Client: The target is CRISPR-associated endoribonuclease Cas2: MDYLIVYDISDHKKRLKVSRLLQKFGYRIQYSAFYLPETKGNIIDFLFKEISKLIDKNTDRVFFYPVHPPEVFKGYPLEPWKIFII

The starting nanobody is: QVQLVETGGGLVQPGGSLRLSCTASGFTISDAYMNWVRQAPGKGLEWLSGIIVSINFAYYVDSVKGRFTISRDNAKNTLYLQMNSLQPDDTAVYFCARRKSVFDDDVDDADYWGQGTQVTVSS

Modelled complex:
Amino acid sequence: MDYLIVYDISDHKKRLKVSRLLQKFGYRIQYSAFYLPETKGNIIDFLFKEISKLIDKNTDRVFFYPVHPPEVFKGYPLEPWKIFII
Amino acid sequence: QVQLVETGGGLVQPGGSLRLSCTASGFTISDAYMNWVRQAPGKGLEWLSGIIVSINFAYYVDSVKGRFTISRDNAKNTLYLQMNSLQPDDTAVYFCARRKSVFDDDVDDADYWGQGTQVTVSS
């Protein structure tokens, strides 16, 4: 299952920690958004658990969206979507 | 008391293989974040590979991808590094280390280190 992980984390140090962790599992597509292709459920559960421990529930938001792979996009190509450039 | 003990180093010819072991005591590796790190003569520490054992997720520095494989045996509480296609510039002391957190820098996050095991690749 593919996932889009988007976040709004107030503390700069925590925001950097989350991005470094997510880079191990997926691709940055925006400053605070990562695309995780074909990611197993136990990995998603692990990421949710660890990120939830780190963030401040009163000031921060993190969303895990199950998504379909993009079939077509335009603009600067990023891994993993280079094959879909039209 | 946490201890990490590396074994399996030695002298090997270029192109050869070695398997390093790291036996842990004082904690259970099944819940740990574990690394292999090396230090070549006169050089700083170089992170090689890590594993998040609970989710069986391994990752590598580019220079060793395809040649080195991190693995473990939870029943023996032991971490492994299989090293293939060894070259003279792989000569170093190899350490296993435990990370404090999944979020921090892999080298700077270690709280416990083994004594190291020497690997020498030479004709």

Consultant: All structures and binding outcomes here are computer predictions, based on how a model rates the interface, and none is measured.

Client: Numbering sequentially along each chain, what does Y to A at position 33 of the binder do?

Consultant: It scores about level with the start, which remains the baseline. Y33, in CDR1, rests against the target's F46, whereas alanine makes no lasting contact. Elsewhere, binder D105 gains a salt bridge to target K24. Either the ring contributes little or the new bridge offsets its loss.

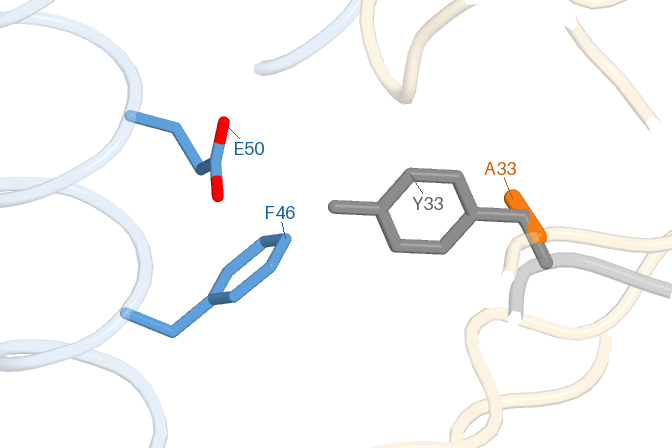
Y to A at position 33, with the old side chain gray, the new one orange, and target residues F46 and E50 blue. The close-ups each come from a single predicted structure, whose polar contacts are dashed; some don't hold up in repeat predictions, and the text doesn't count them.

Client: What about I to M at position 55?

Consultant: That mutant scores below the baseline. In CDR2, I55 lies against the target's F25 and F46. Methionine keeps both and reaches target I43, and the binder's D105 again pairs with target K24. The contacts don't explain the drop, though a more flexible chain may cost more to hold in place.

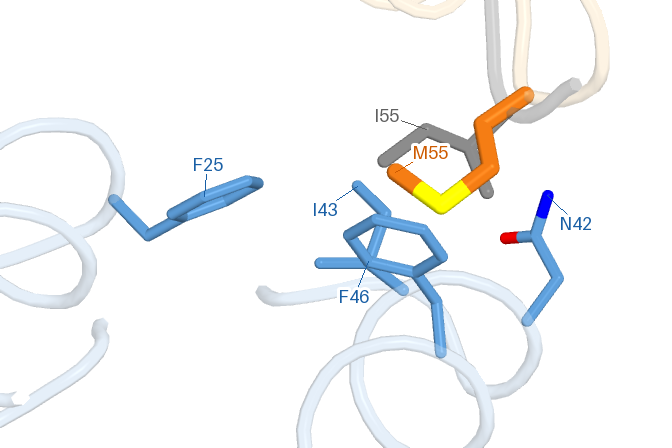
I to M at position 55, beside target F25, N42, I43 and F46.

Client: And F to L at position 57?

Consultant: It also scores below the baseline. The ring of F57, in CDR2, covers target K24 and F25, but leucine touches only F25. A new hydrogen bond from binder Y33 to target E50 doesn't make up the difference. A flat ring probably spans this spot better.

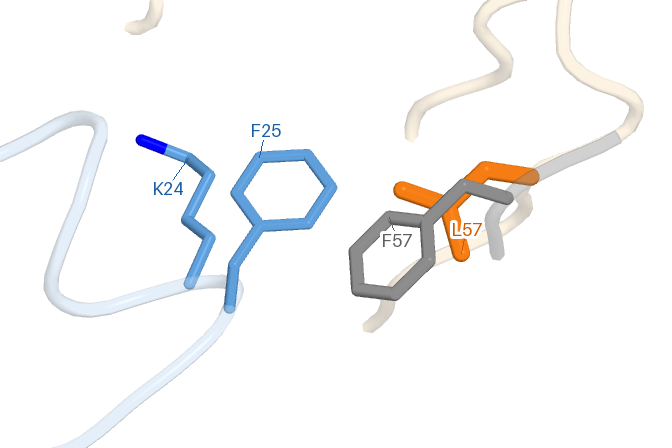
F to L at position 57, with target K24 and F25.

Client: Suppose we combine Y to P at position 33, I to L at position 55 and Y to G at position 59.

Consultant: The combination scores far below the baseline. The original residues touch target F46, F25 and K24, and the mutant has no reliable predicted placement. Removing both tyrosine rings, with proline and glycine also changing the backbone's preferences, could unsettle the binding surface, but no single swap can be blamed.

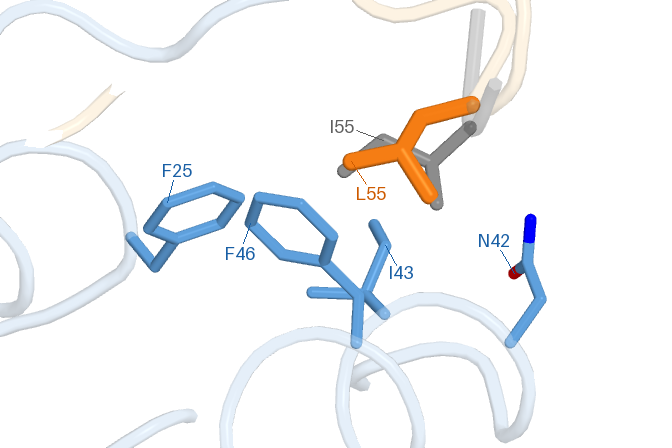
I to L at position 55, near target F25, N42, I43 and F46.

Client: How does I to S at position 55 fare alone?

Consultant: It scores far below the baseline, and the model can't place the binder with confidence. Serine is small and polar, so it presumably fails to cover the target's F25 and F46 as isoleucine does. That one swap costs so much suggests this hydrophobic contact is central.

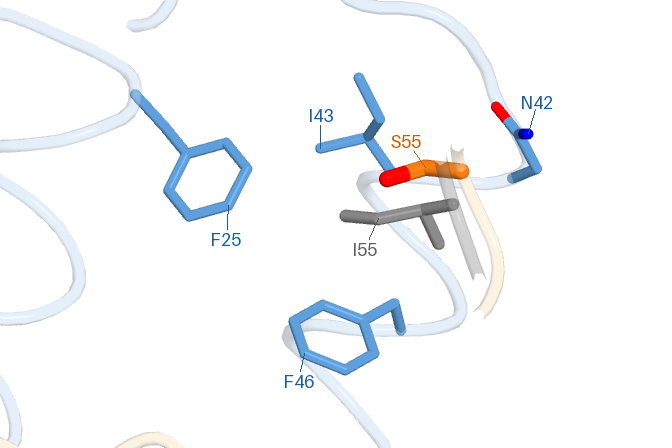
I to S at position 55, shown with target F25, N42, I43 and F46.

Client: What of I to W at position 55 with F to Y at position 103?

Consultant: This pair scores far below the baseline too. Binder I55 sits on the target's F25 and F46, while F103, in CDR3, nestles among target K17, L21, E50, I51 and L54. The mutant's pose is too uncertain to read. Tryptophan may be too bulky, tyrosine's hydroxyl may suit a largely greasy site poorly, or both.

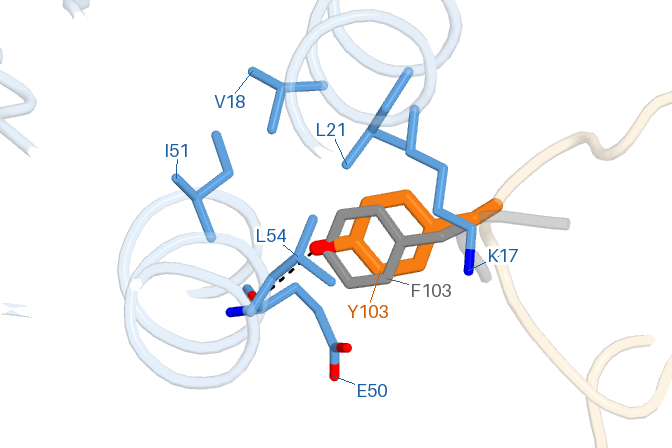
F to Y at position 103, among target K17, V18, L21, E50, I51 and L54.

Client: Take I to P at position 55 and D to Y at position 106.

Consultant: Together they score below the baseline. Proline touches target N42, I43 and F46 but gives up F25. In CDR3, D106 only grazes target K24, and its replacement leans on target R20. Losing F25 or constraining CDR2 could account for the decline, though the tyrosine may contribute.

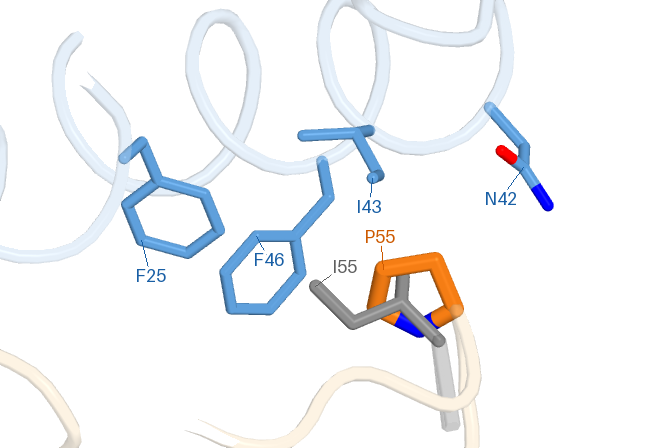
I to P at position 55, next to target F25, N42, I43 and F46.

Client: And S to D at position 54 with R to N at position 99?

Consultant: The score is about even, so the baseline stays. Binder S54 just brushes target F46, and binder R99 puts a positive charge near target K24. Neither replacement holds a contact. Relieving that repulsion might be expected to help, but this pair shows no net benefit.

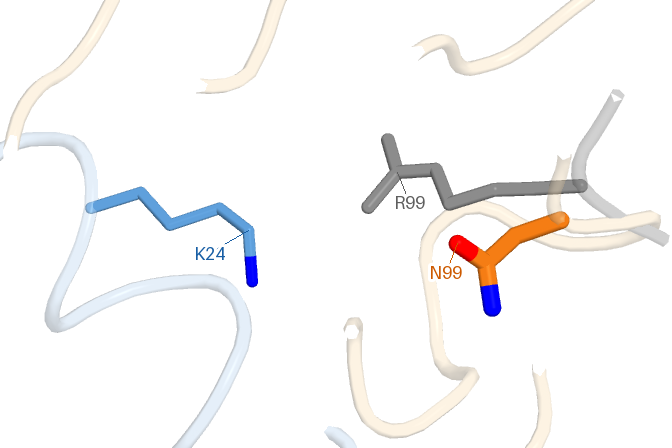
R to N at position 99, with target K24.

Client: What happens with I to S at position 52 and F to I at position 103?

Consultant: The mutant scores far below the baseline, with no dependable pose. I52, in CDR2, shares the target's F25 and F46 with binder I55, and F103 fills the site around target L21 and L54. Shrinking both plausibly weakens two hydrophobic patches at once, although their separate costs are unknown.

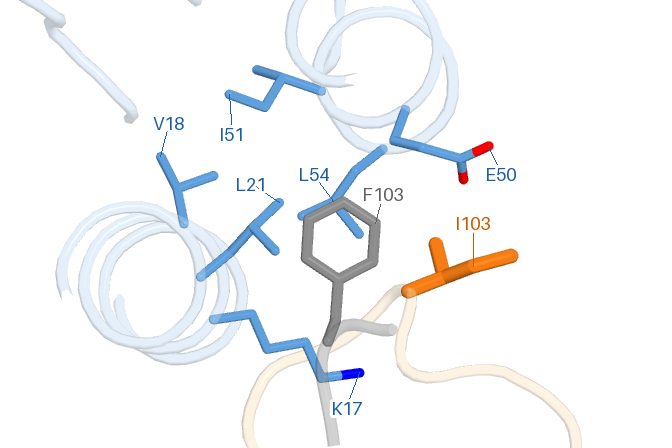
F to I at position 103, laid onto the earlier design's pose, with target K17, V18, L21, E50, I51 and L54.

Client: How about V to I at position 102?

Consultant: It scores on a par with the baseline and isn't kept. V102, in CDR3, meets target L21, F46 and E50, while isoleucine meets L21 and E50. The extra carbon seems to be tolerated without adding useful packing.

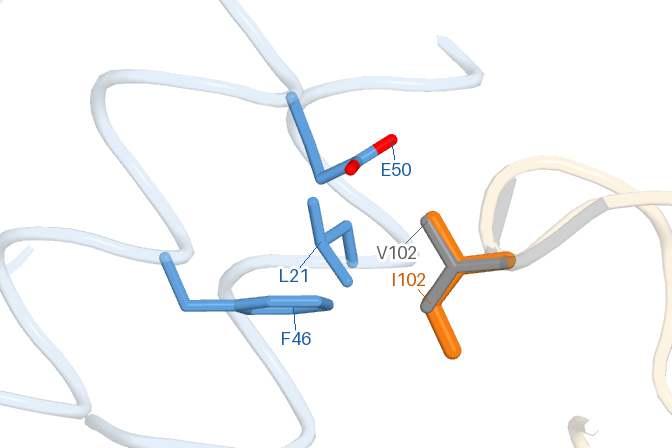
V to I at position 102, beside target L21, F46 and E50.

Client: What does F to H at position 57 give?

Consultant: This one scores above the baseline and replaces it. Histidine still lies against target F25, and it forms a hydrogen bond to the backbone of target K24. The backbone of binder V102 also gains a hydrogen bond to K24. Unlike leucine, histidine keeps a flat ring, and its polar nitrogens appear to suit this edge of the hydrophobic patch.

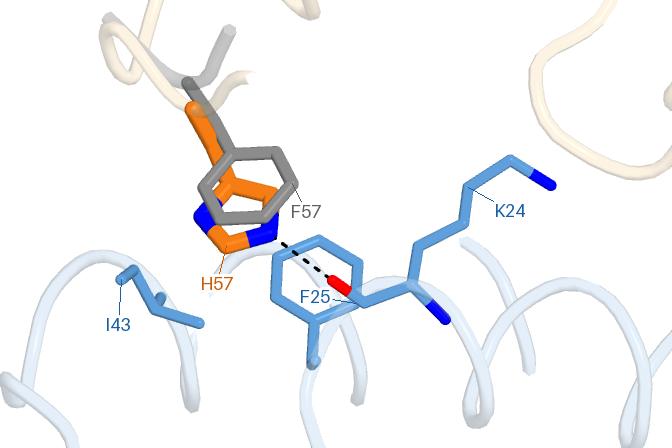
F to H at position 57, with target K24, F25 and I43.

Client: From there, consider H to G at position 57, V to Y at position 102 and D to E at position 106.

Consultant: That scores far below the new baseline, and no trustworthy pose emerges. Glycine removes the ring that engages target K24 and F25, while tyrosine may crowd the space valine occupies by target L21 and F46. Binder D106 has no stable contact to lose, making it a less likely cause, but the swaps aren't separated.

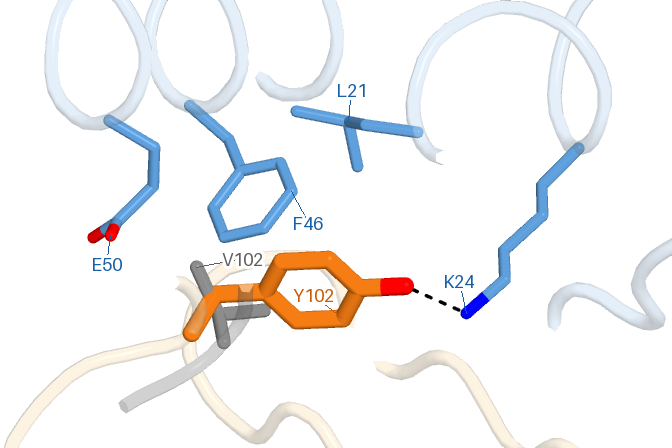
V to Y at position 102, near target L21, K24, F46 and E50.

Client: And D to N at position 31 with A to F at position 110?

Consultant: The pair scores above the baseline, and both swaps carry forward. Neither position, in CDR1 and CDR3 respectively, holds onto the target before or after. Elsewhere, binder D104 gains a salt bridge to target K24 and binder D106 one to target R20, while the V102 backbone hydrogen bond disappears. The effect looks indirect, perhaps through the shape of CDR3, and can't be assigned to either swap.

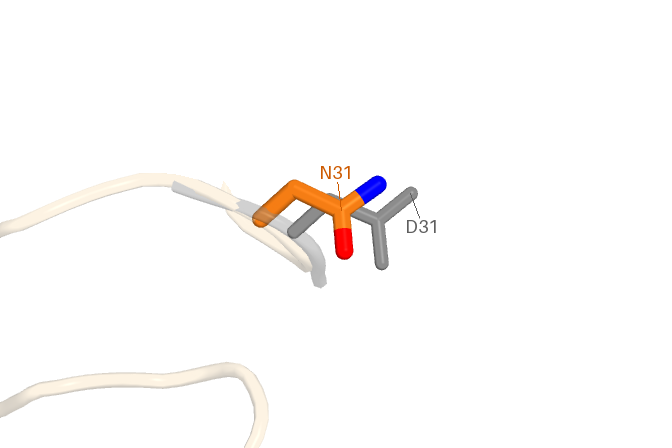
D to N at position 31, with no target residue close enough to draw.

Client: What about I to L at position 52, I to L at position 55 and F to L at position 103?

Consultant: Those score far below the baseline. Both CDR2 leucines still reach target F25 and F46. Binder L103 keeps target L21 and L54 but loses K17 and E50, and the two salt bridges just gained vanish. Leucine may be too small to stand in for that ring, though altered CDR2 packing could matter as well.

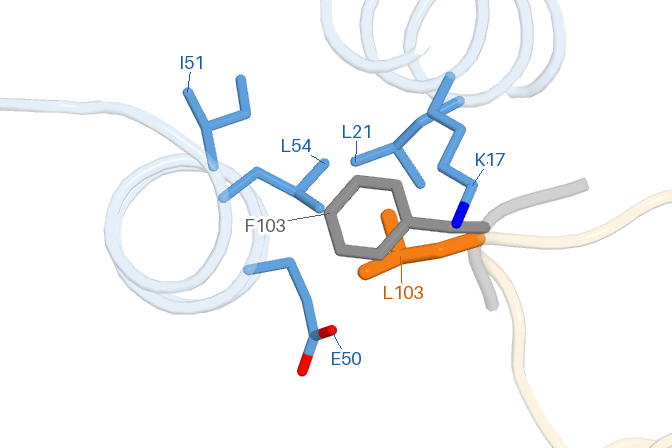
F to L at position 103, among target K17, L21, E50, I51 and L54.

Client: Then V to I at position 53, H to F at position 57 and V to I at position 102?

Consultant: The result scores below the baseline. Position 53 stays off the target, and position 102 keeps its partners. Phenylalanine touches target K24 and F25 but can't make histidine's hydrogen bond. Binder I52 also loses target F25, and binder D106 loses its bridge to target R20. Given the earlier single swaps, losing histidine is the likeliest cause.

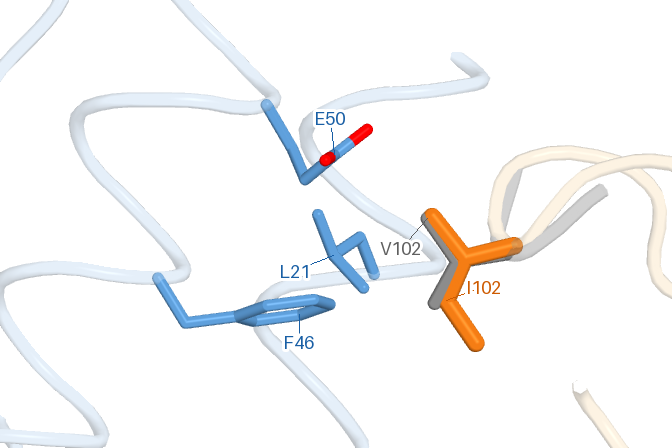
V to I at position 102, with target L21, F46 and E50.

Client: How do I to L at position 55, R to A at position 99 and K to P at position 100 fare?

Consultant: They score above the baseline, and all three are kept. L55 retains target F25 and F46 and adds N42. Positions 99 and 100 have no lasting target contact before or after. Binder D105 now bridges target R20 and K24, replacing the bridges from binder D106 and D104, and Y33 regains target F46. Removing two positive charges may suit this basic surface, and proline may steady CDR3, but the credit belongs to the set.

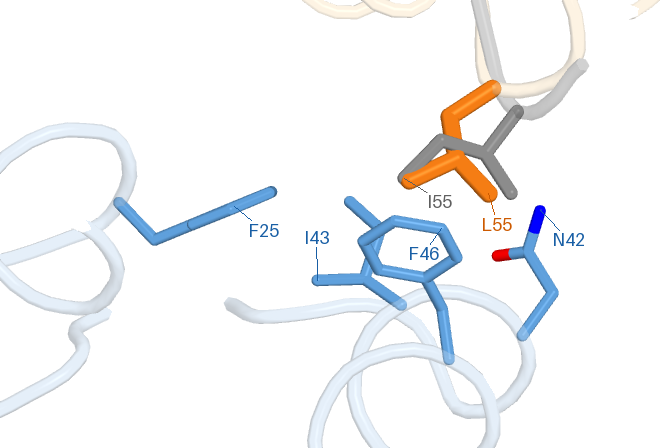
I to L at position 55, beside target F25, N42, I43 and F46.

Client: What does Y to F at position 33 change?

Consultant: It scores much the same as the baseline, so tyrosine stays. Either ring rests on the target's F46, which suggests the hydroxyl adds little. That agrees with the earlier tolerance of alanine here.

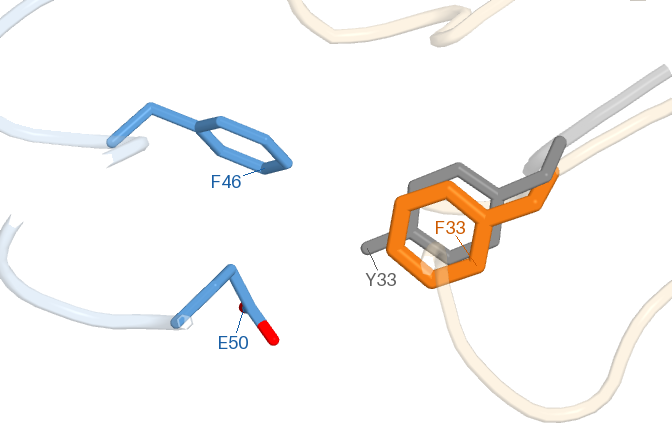
Y to F at position 33, with target F46 and E50.

Client: And F to Y at position 103 with D to Y at position 105?

Consultant: This mutant scores far below the baseline. Y103 stays against target K17, L21 and L54 and hydrogen bonds to the backbone of E50. Y105 lies along target R20 and hydrogen bonds to it, but the salt bridges to R20 and K24 are gone. Binder V102 recovers its backbone bond to K24, while Y33 leaves target F46. The new hydrogen bonds apparently can't repay the lost charge pairing, the burial of a hydroxyl, or both.

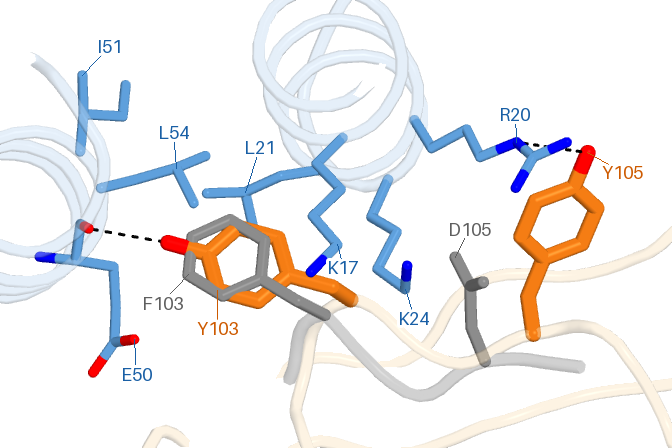
F to Y at position 103 and D to Y at position 105, with target K17, R20, L21, K24, E50, I51 and L54.

Client: What about Y to M at position 59 with D to T at position 106?

Consultant: It scores below the baseline. Methionine, in CDR2, still touches target K24, and threonine drops aspartate's faint contact with target R20. Binder Y33 shifts from target F46 to K24. These modest changes leave the cause unclear, though a ring may support the lysine better, and a negative charge may help near R20.

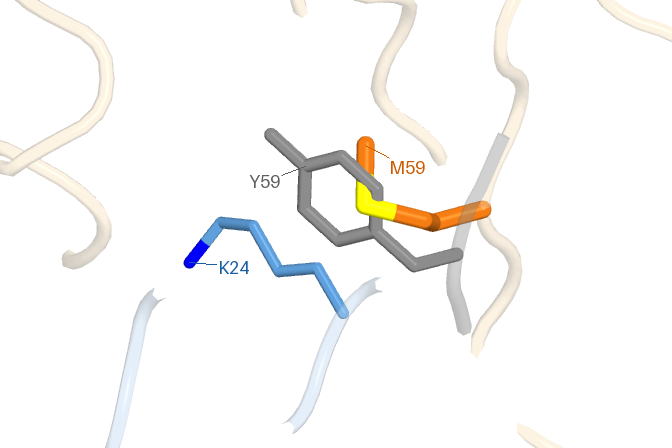
Y to M at position 59, beside target K24.

Client: Which design comes out best overall?

Consultant: The one carrying N31, L55, H57, A99, P100 and F110. It scores far above the start, and its interface is predicted with confidence. Its sequence is: QVQLVETGGGLVQPGGSLRLSCTASGFTISNAYMNWVRQAPGKGLEWLSGIIVSLNHAYYVDSVKGRFTISRDNAKNTLYLQMNSLQPDDTAVYFCARAPSVFDDDVDDFDYWGQGTQVTVSS

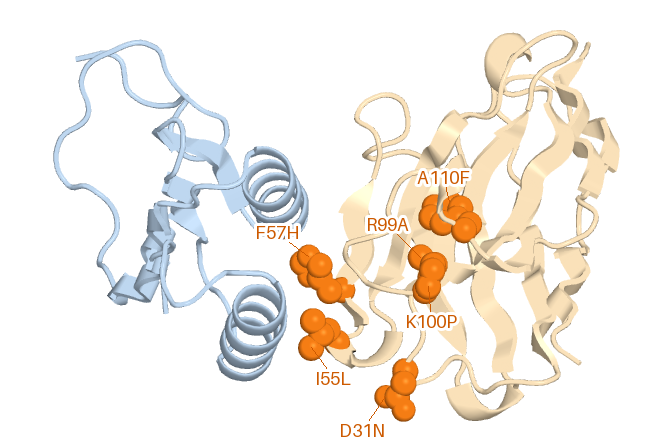
The whole final complex, with the target pale blue, the binder pale orange, and side chains that differ from the start as orange spheres.

Client: So what does this target want from a binder?

Consultant: The predictions favor close hydrophobic packing on its helices, with polar partners alongside. In CDR2, that means branched, greasy side chains over target F25 and F46: isoleucine at 52, and leucine or isoleucine at 55. Histidine is preferred at 57, where it touches target F25 and bonds to the backbone of K24, with binder Y59 against that same lysine.

In CDR3, they favor valine or isoleucine at 102, phenylalanine at 103 against target L21 and L54, and an acidic residue, here D105, facing target R20 and K24. Binder position 33 tolerates alanine or phenylalanine, and positions that don't touch the target may still help indirectly.

They disfavor serine or methionine at 55 and leucine at 57. On the weaker evidence of combined swaps, they also argue against proline or tryptophan at 55, serine at 52, tyrosine at 102, replacing F103, and giving up the negative charge at 105.